User: The target is the LTD domain of the Caenorhabditis elegans intermediate filament protein ifp-1, and the binder is an antibody Fv.

Target sequence: NFQRFTRWYKGRVKISDVTADFVQLVNRSSKKSADVGGFKLIHEFGNKSVYVDLPVGLILAPKDSLKIYARGATHERGAVIAEIDFFDTTIHTNTSIRNTNNEVKSWFVYTS

Starting binder: VH: EVQLVQSGAEVKKPGSSVKVSCKASGGSFSNYVISWVRQAPGQGLEWMGAIDPDIGFTNYAQKFQGRVTITADESTSTAYMELSSLRSEDTAVYYCARLEPDEEYFAYWGQGTLVTVSS VL: NFMLTQPHSVSESPGKTVTISCTRSSGSEDDYFVQWYQQRPGSAPTTVIYEDSDRPSGVPDRFSGSIDSSSNSASLTISGLKTEDEADYYCQSVNGTDNSDVFGGGTKLTVL

This is the structural model for those sequences.
Amino acid sequence: NFQRFTRWYKGRVKISDVTADFVQLVNRSSKKSADVGGFKLIHEFGNKSVYVDLPVGLILAPKDSLKIYARGATHERGAVIAEIDFFDTTIHTNTSIRNTNNEVKSWFVYTS
Amino acid sequence: EVQLVQSGAEVKKPGSSVKVSCKASGGSFSNYVISWVRQAPGQGLEWMGAIDPDIGFTNYAQKFQGRVTITADESTSTAYMELSSLRSEDTAVYYCARLEPDEEYFAYWGQGTLVTVSS
Amino acid sequence: NFMLTQPHSVSESPGKTVTISCTRSSGSEDDYFVQWYQQRPGSAPTTVIYEDSDRPSGVPDRFSGSIDSSSNSASLTISGLKTEDEADYYCQSVNGTDNSDVFGGGTKLTVL
Repeated sequence: NFQRFTRWYKGRVKISDVTADFVQLVNRSSKKSADVGGFKLIHEFGNKSVYVDLPVGLILAPKDSLKIYARGATHERGAVIAEIDFFDTTIHTNTSIRNTNNEVKSWFVYTS
Repeated sequence: EVQLVQSGAEVKKPGSSVKVSCKASGGSFSNYVISWVRQAPGQGLEWMGAIDPDIGFTNYAQKFQGRVTITADESTSTAYMELSSLRSEDTAVYYCARLEPDEEYFAYWGQGTLVTVSS
Repeated sequence: NFMLTQPHSVSESPGKTVTISCTRSSGSEDDYFVQWYQQRPGSAPTTVIYEDSDRPSGVPDRFSGSIDSSSNSASLTISGLKTEDEADYYCQSVNGTDNSDVFGGGTKLTVL
């Protein structure tokens, strides 16, 4: 049995879910758009890491969300794709999103 | 209604340790981050550290690293903050506060515990 | 060292408007939420603004929060100032490098 956590002390952009198929980001601000272009998603599991660079010009409107898909998942045309068949949600994992200054904006952790 | 009830005031000598408790009542304890914030007389708020009781994760302010230990006892819904090697400048009111997971702000605060360090 | 800098004190007459600033020493205000807390003497702090500009239930709409990206600062504005608003006010945000919470130095508001 794995439980999910989002680390407290995060910015306006939050990882709202991590599934085998996708990592979901949400802009928590009710008023301001968030520029997530060039942000880096890092999915850590075991001794491994998967990195995804978000494309330049990617803007989340207030309260809007974005899914970053695993390569093996069904997804929309033009979606941001990670180089992993499926995200790992079966072991202790740590997924984070970092801004262009490498500052952590949000964490999402699976534990047993 | 959620309440955070802290242990009573303490008078300590320099070089000793103090352990302040924070009991959460009226709600689930393990699902919420508990932070510790202190306030010296006439001074501002100073974050000391926090614990996520469900996974046992702690994060300490650099200033207190090595002197502070934050723990939690899920069975009693109680968080603890222990500060060692006390000095006179550690005289302060110590607060616990609960971080709301979805809004990430301190919605519930304990009443504060005065710790006085004097010889 | 990461800091949030506030004016030491501000004062203003009843009915007027006061603004308290909170300037971030590193990282961007665009990346991290700012909270504002009110503290009356002898009491624990209470939240007046969270997530930059949102008010908890029971906080009057004369309290407002804003972000100024060009000055890397946040502001708490209290309009229609009342004598009961006399208190210390603290901003709080996150140090993105170590995910620590940080409070500003505090501002004593005097209502004359």

Where is the site?

Expert: It spans strands and loops around target F5 to K14, R28 to K32, H92 and N99 to T111. Numbering runs sequentially along each chain, not by an antibody scheme. Every structure here is computed, as is every binding outcome drawn from it; nothing is measured.

User: The first trial is light F33P, in CDR-L1. The start has no reliable pose, so the old contacts are unknown. Would this swap strengthen binding?

Expert: Yes, binding is predicted to get stronger, and this variant becomes the incumbent, the best design so far. Light P33 rests against target G11. Proline may restrain the loop, but without a starting pose the reason is uncertain.

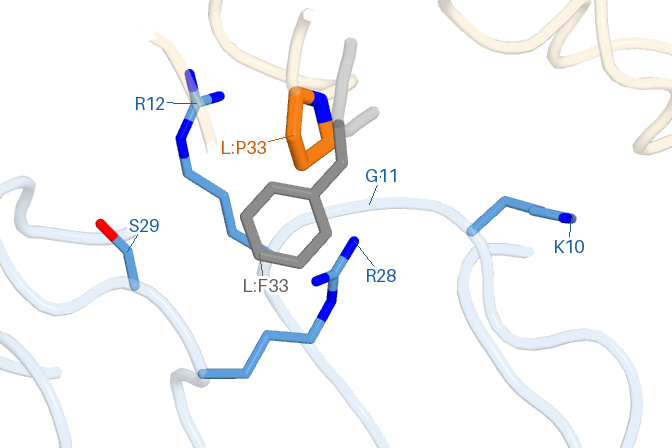
Light F33P, with the old side chain gray, the new one orange, and target K10, G11, R12, R28 and S29 blue. In every panel, a dashed line is a polar contact in that particular model; the discussion ignores those that don't recur across predictions.

User: Light D54, in CDR-L2, hydrogen-bonds to target S30 and forms a salt bridge with K31. What is expected of light D54Q?

Expert: Binding is likely impaired relative to the incumbent, which stays. The variant cannot be placed reliably, so its contacts are unknown. Neutral glutamine presumably loses the attraction to the lysine.

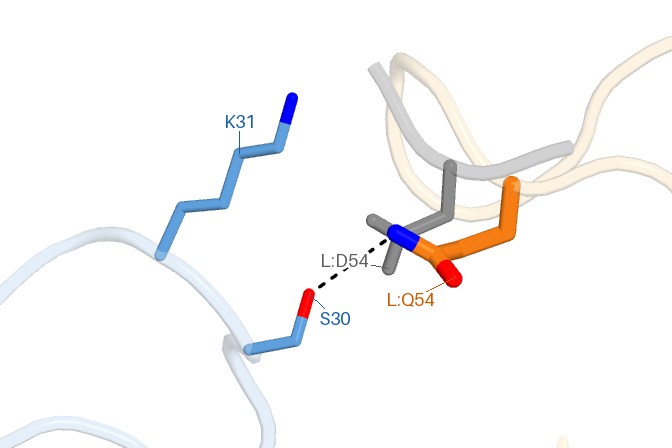
Light D54Q with target S30 and K31.

User: Heavy F57, in CDR-H2, lies against target W8. Predict the consequence of heavy F57Q for engagement.

Expert: Probably no real change, so the swap is not kept. In a shifted pose, glutamine touches target W8 and W107, while heavy V33 and A50 leave W8 and heavy D52 meets it. These exchanges may cancel out.

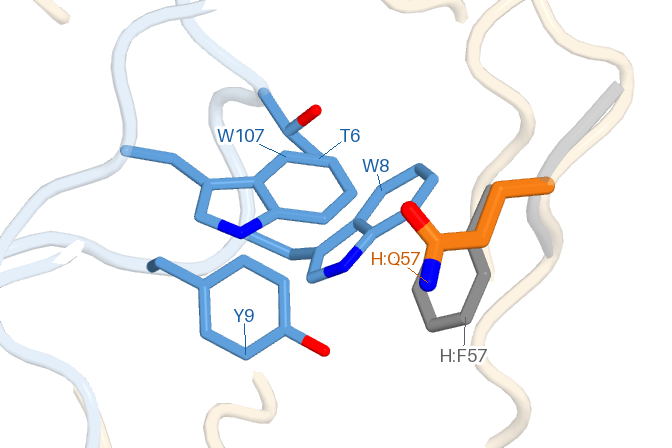
Heavy F57Q with target T6, W8, Y9 and W107, the old binder overlaid on the new pose.

User: Heavy D54I/E104D comes together with light S53D. Heavy D54, in CDR-H2, touches target F5. Heavy E104, in CDR-H3, lies against target Y9 and R28, hydrogen-bonding to the former and salt-bridging the latter. Light S53, in CDR-L2, hydrogen-bonds to target K31. What is the impact on binding strength?

Expert: Predicted strength increases, and all three swaps enter the incumbent. The pose moves: heavy I54 meets target T111, heavy D104 touches Y9 but not R28, and light D53 hydrogen-bonds to target S30. The backbone of light Y32 also bonds to target R12. An acid may suit the lysine-rich loop, but no swap can be credited alone.

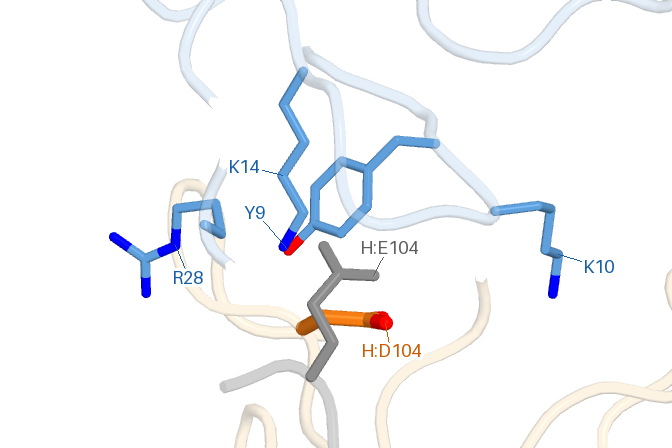
Heavy E104D with target Y9, K10, K14 and R28.

User: Light P33 now touches target G11 and R12. Might light P33F, which restores the starting residue, bind more poorly?

Expert: No; it is predicted to bind far better and becomes the incumbent. Phenylalanine covers target G11, R12, R28 and S29, and its backbone hydrogen-bonds to that of K10. The broad ring probably helps by spanning neighbouring target loops. Since proline is favored in the starting design, this advantage seems to depend on the intervening swaps.

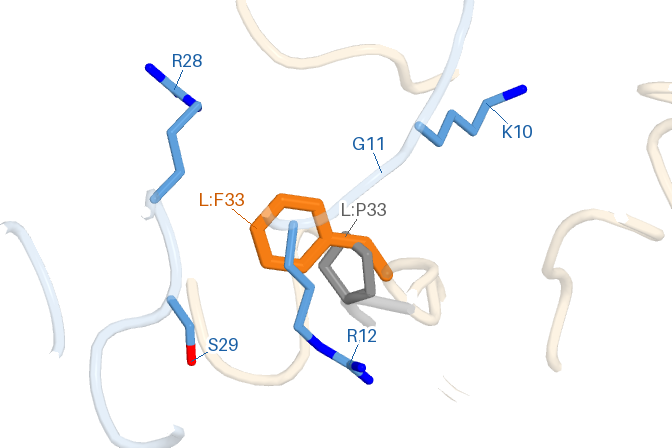
Light P33F with target K10, G11, R12, R28 and S29.

User: With light F33 spanning those loops, what's the verdict on light F33R?

Expert: Unfavourable, with far weaker predicted binding, so phenylalanine stays. Arginine hydrogen-bonds to the backbone of target R28 but sits near its positive charge. The pose shifts, and heavy V33, F57 and L99 lose target W8. Repulsion and lost ring packing are plausible causes.

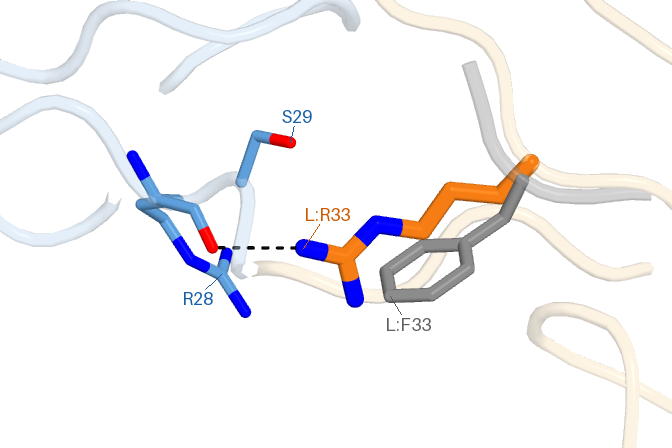
Light F33R with target R28 and S29, the old binder overlaid on the new pose.

User: Light N99, in CDR-L3, leans on target Y9. If the binder carried light N99A, would binding get stronger?

Expert: No, predicted binding stays about the same, and the incumbent stands. Alanine still touches target Y9, and light E29 gains bonds to target N99 and K105. The asparagine's amide appears dispensable.

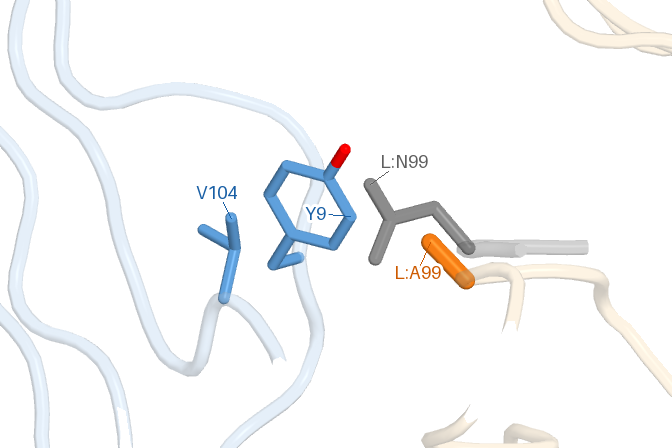
Light N99A with target Y9 and V104.

User: Light D52, in CDR-L2, forms a salt bridge with target R12. Report the expected outcome of light D52Y.

Expert: Binding is likely to be severely impaired, so aspartate remains. Tyrosine only grazes target R12, and heavy F57 loses target W8 and W107, although CDR-H3 gains polar contacts. Replacing a compact charge partner with a bulky neutral ring probably accounts for the drop.

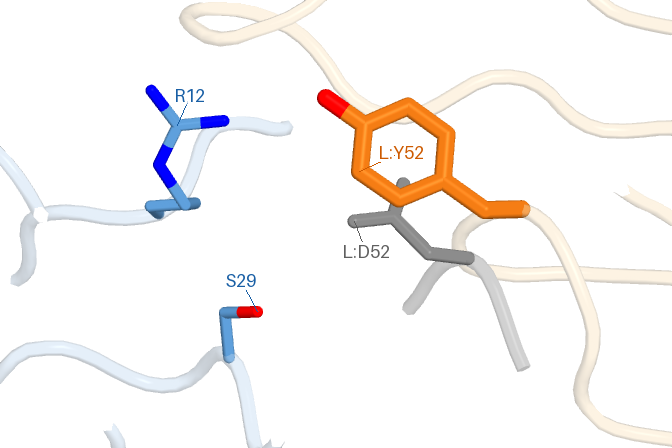
Light D52Y with target R12 and S29.

User: This trial joins heavy N31Y with light Y32D/F33E. Heavy N31, in CDR-H1, just brushes target Q3. Light Y32, in CDR-L1, lies against target K10, G11 and K105 and hydrogen-bonds with R12, V104 and K105. Light F33 contacts target K10 to R12, R28 and S29. What happens to engagement?

Expert: It is probably far weaker, and none of the swaps is kept. In an altered pose, heavy Y31 contacts target F5 and R7, light D32 hardly reaches target R12 and K32, and light E33 salt-bridges R12. Losing the CDR-L1 rings may outweigh that charge pairing, though the swaps' effects cannot be separated.

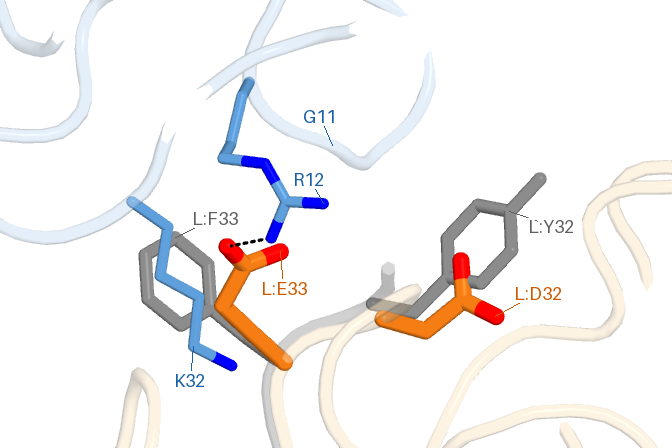
Light Y32D/F33E with target G11, R12 and K32, the old binder overlaid on the new pose.

User: Heavy D52, in CDR-H2, salt-bridges target R7 and touches W8. Identify the impact of heavy D52F.

Expert: Computed binding strength is essentially unaffected, so the incumbent holds. The ring meets target T6, W8 and W107, but the pose shifts and heavy F57 loses W107. The new packing may merely repay the lost contacts.

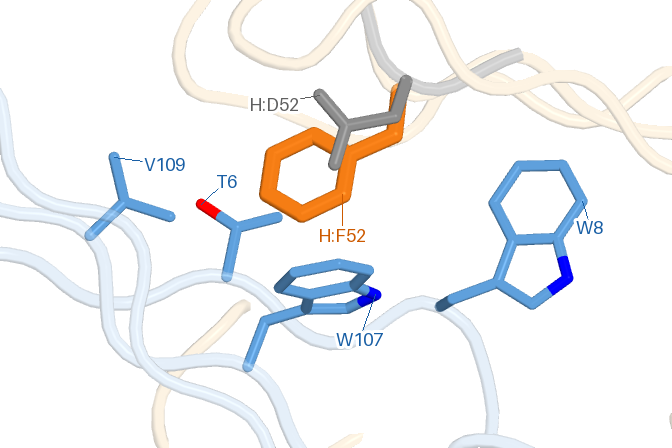
Heavy D52F with target T6, W8, W107 and V109, the old binder overlaid on the new pose.

User: Starting from the same aspartate against target R7 and W8, might heavy D52I bind more poorly?

Expert: No; it is expected to bind slightly better, and it is carried forward. Isoleucine settles against target W107, while heavy L99 loses target W8. It may supply nonpolar contact without the rearrangement seen with the larger phenylalanine.

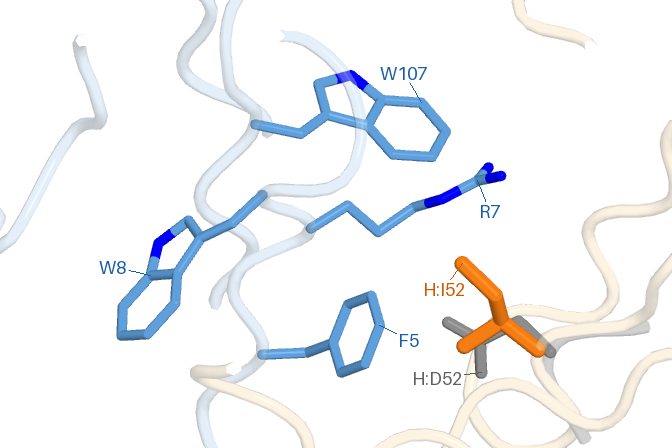
Heavy D52I with target F5, R7, W8 and W107.

User: Light D53 now hydrogen-bonds to target S30 and salt-bridges K31. What's the verdict on light D53Y?

Expert: Neutral: modelled binding is about unchanged, and aspartate is retained. Tyrosine lies along target K31 in a shifted pose. The heavy chain gains contact with target F5 and T6, perhaps offsetting CDR-L1's lost backbone bonds to target R12.

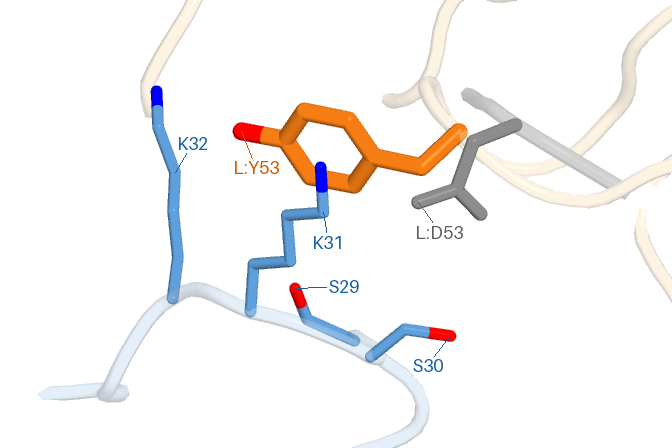
Light D53Y with target S29, S30, K31 and K32.

User: If light D53H replaced that same partner of target S30 and K31, would binding get stronger?

Expert: No, it is predicted to weaken greatly, leaving the incumbent in place. Histidine finds no lasting contact, the pose moves, and heavy I54 and F57 lose target T111 and W107, respectively. This position seems to need some hold on the target loop, which aspartate and tyrosine provide in different ways.

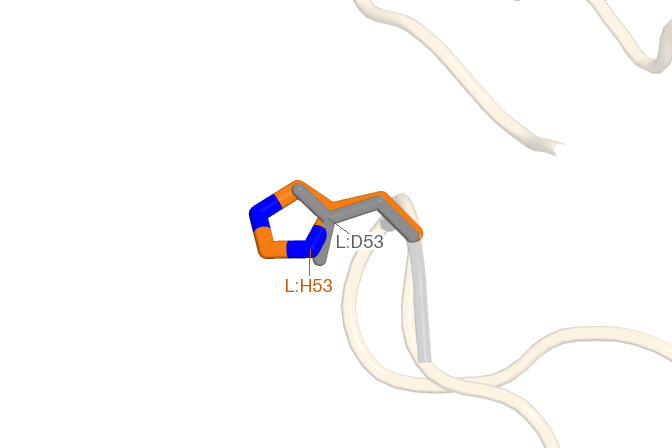
Light D53H, the old binder overlaid on the new pose, with no target residue near enough to draw.

User: Light F33 sits against target G11, R12, R28 and S29. How is light F33D expected to compare?

Expert: Binding is likely impaired relative to the incumbent, so the swap is dropped. Aspartate forms salt bridges with target R12, R28 and K32, yet the pose changes and heavy I54 and F57 again lose target T111 and W107. Complementary charge apparently cannot replace the ring's packing here.

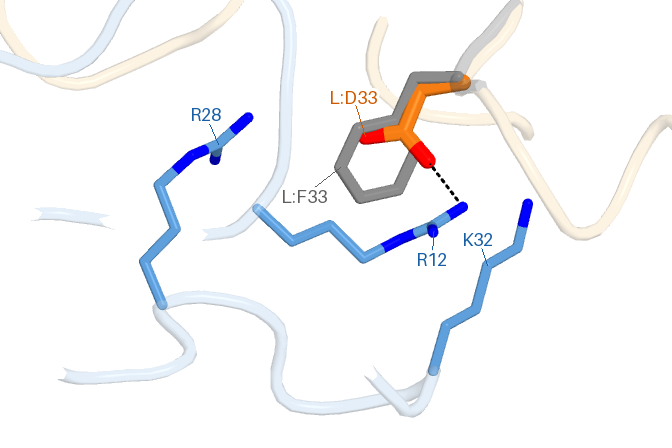
Light F33D with target R12, R28 and K32, the old binder overlaid on the new pose.

User: Given those same ring contacts, predict the consequence of light F33L.

Expert: Probably weaker engagement, so the incumbent keeps phenylalanine. Leucine touches target Y9 through R12, with a backbone bond to K10, but misses R28 and S29. Light D31 and Y32 also lose their backbone bonds to target R12. Being nonpolar seems insufficient without the reach to span both loops.

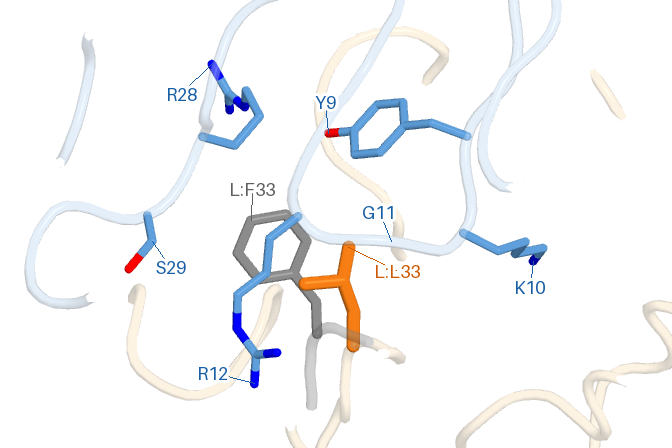
Light F33L with target Y9 through R12, R28 and S29.

User: Heavy I55, in CDR-H2, nestles against target W107 and V109. What does heavy I55S do to binding strength?

Expert: Predicted strength decreases, and isoleucine stays. Serine only skims target H92 and T111, while heavy N31 gains contacts with target Q3 and R7. A small polar side chain probably leaves the nonpolar patch poorly covered.

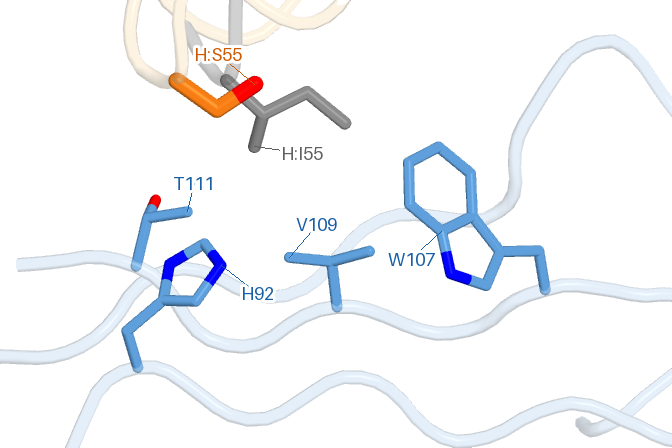
Heavy I55S with target H92, W107, V109 and T111.

User: Which design is best overall?

Expert: It is the incumbent carrying heavy D52I/D54I/E104D and light S53D, with light F33 as in the start. It is predicted to bind far better than the start, with a confidently modelled interface.

Its sequence: VH: EVQLVQSGAEVKKPGSSVKVSCKASGGSFSNYVISWVRQAPGQGLEWMGAIIPIIGFTNYAQKFQGRVTITADESTSTAYMELSSLRSEDTAVYYCARLEPDEDYFAYWGQGTLVTVSS VL: NFMLTQPHSVSESPGKTVTISCTRSSGSEDDYFVQWYQQRPGSAPTTVIYEDDDRPSGVPDRFSGSIDSSSNSASLTISGLKTEDEADYYCQSVNGTDNSDVFGGGTKLTVL

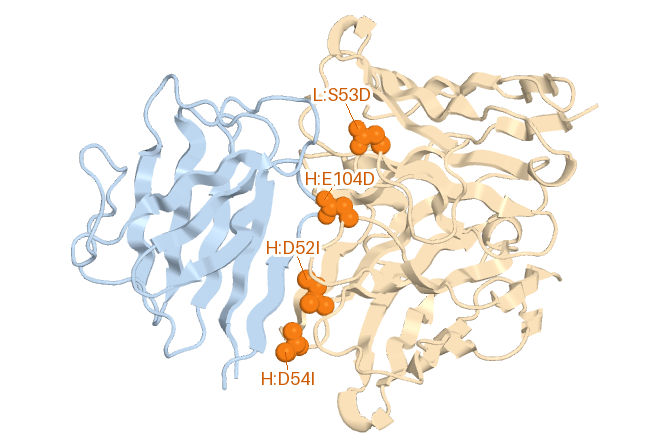
The whole final complex, target pale blue and binder pale orange, with side chains that differ from the start as orange spheres.

User: What does this target want from a binder?

Expert: The predictions favor aromatic rings flanked by acids against its basic loops. In the final setting, light 33 does best as phenylalanine, spanning target G11, R12, R28 and S29, beside light Y32 against target K10, G11 and K105. Light D52 pairs with target R12, and light D54 is preferred to glutamine. Light 53 holds target K31 as aspartate but tolerates tyrosine. Light D30, D31 and E51 add salt bridges that no swap tests.

On the heavy chain, they favor nonpolar side chains over target W107, V109 and T111. Isoleucine is plainly preferred to serine at heavy 55 and slightly to aspartate at heavy 52, while heavy I54 and D104 have support only as part of a combination. Heavy 57 tolerates glutamine, and light 99 alanine.

They argue against charge or leucine at light 33, tyrosine at light 52, histidine at light 53, and trading broad packing for salt bridges simply because the site is positively charged.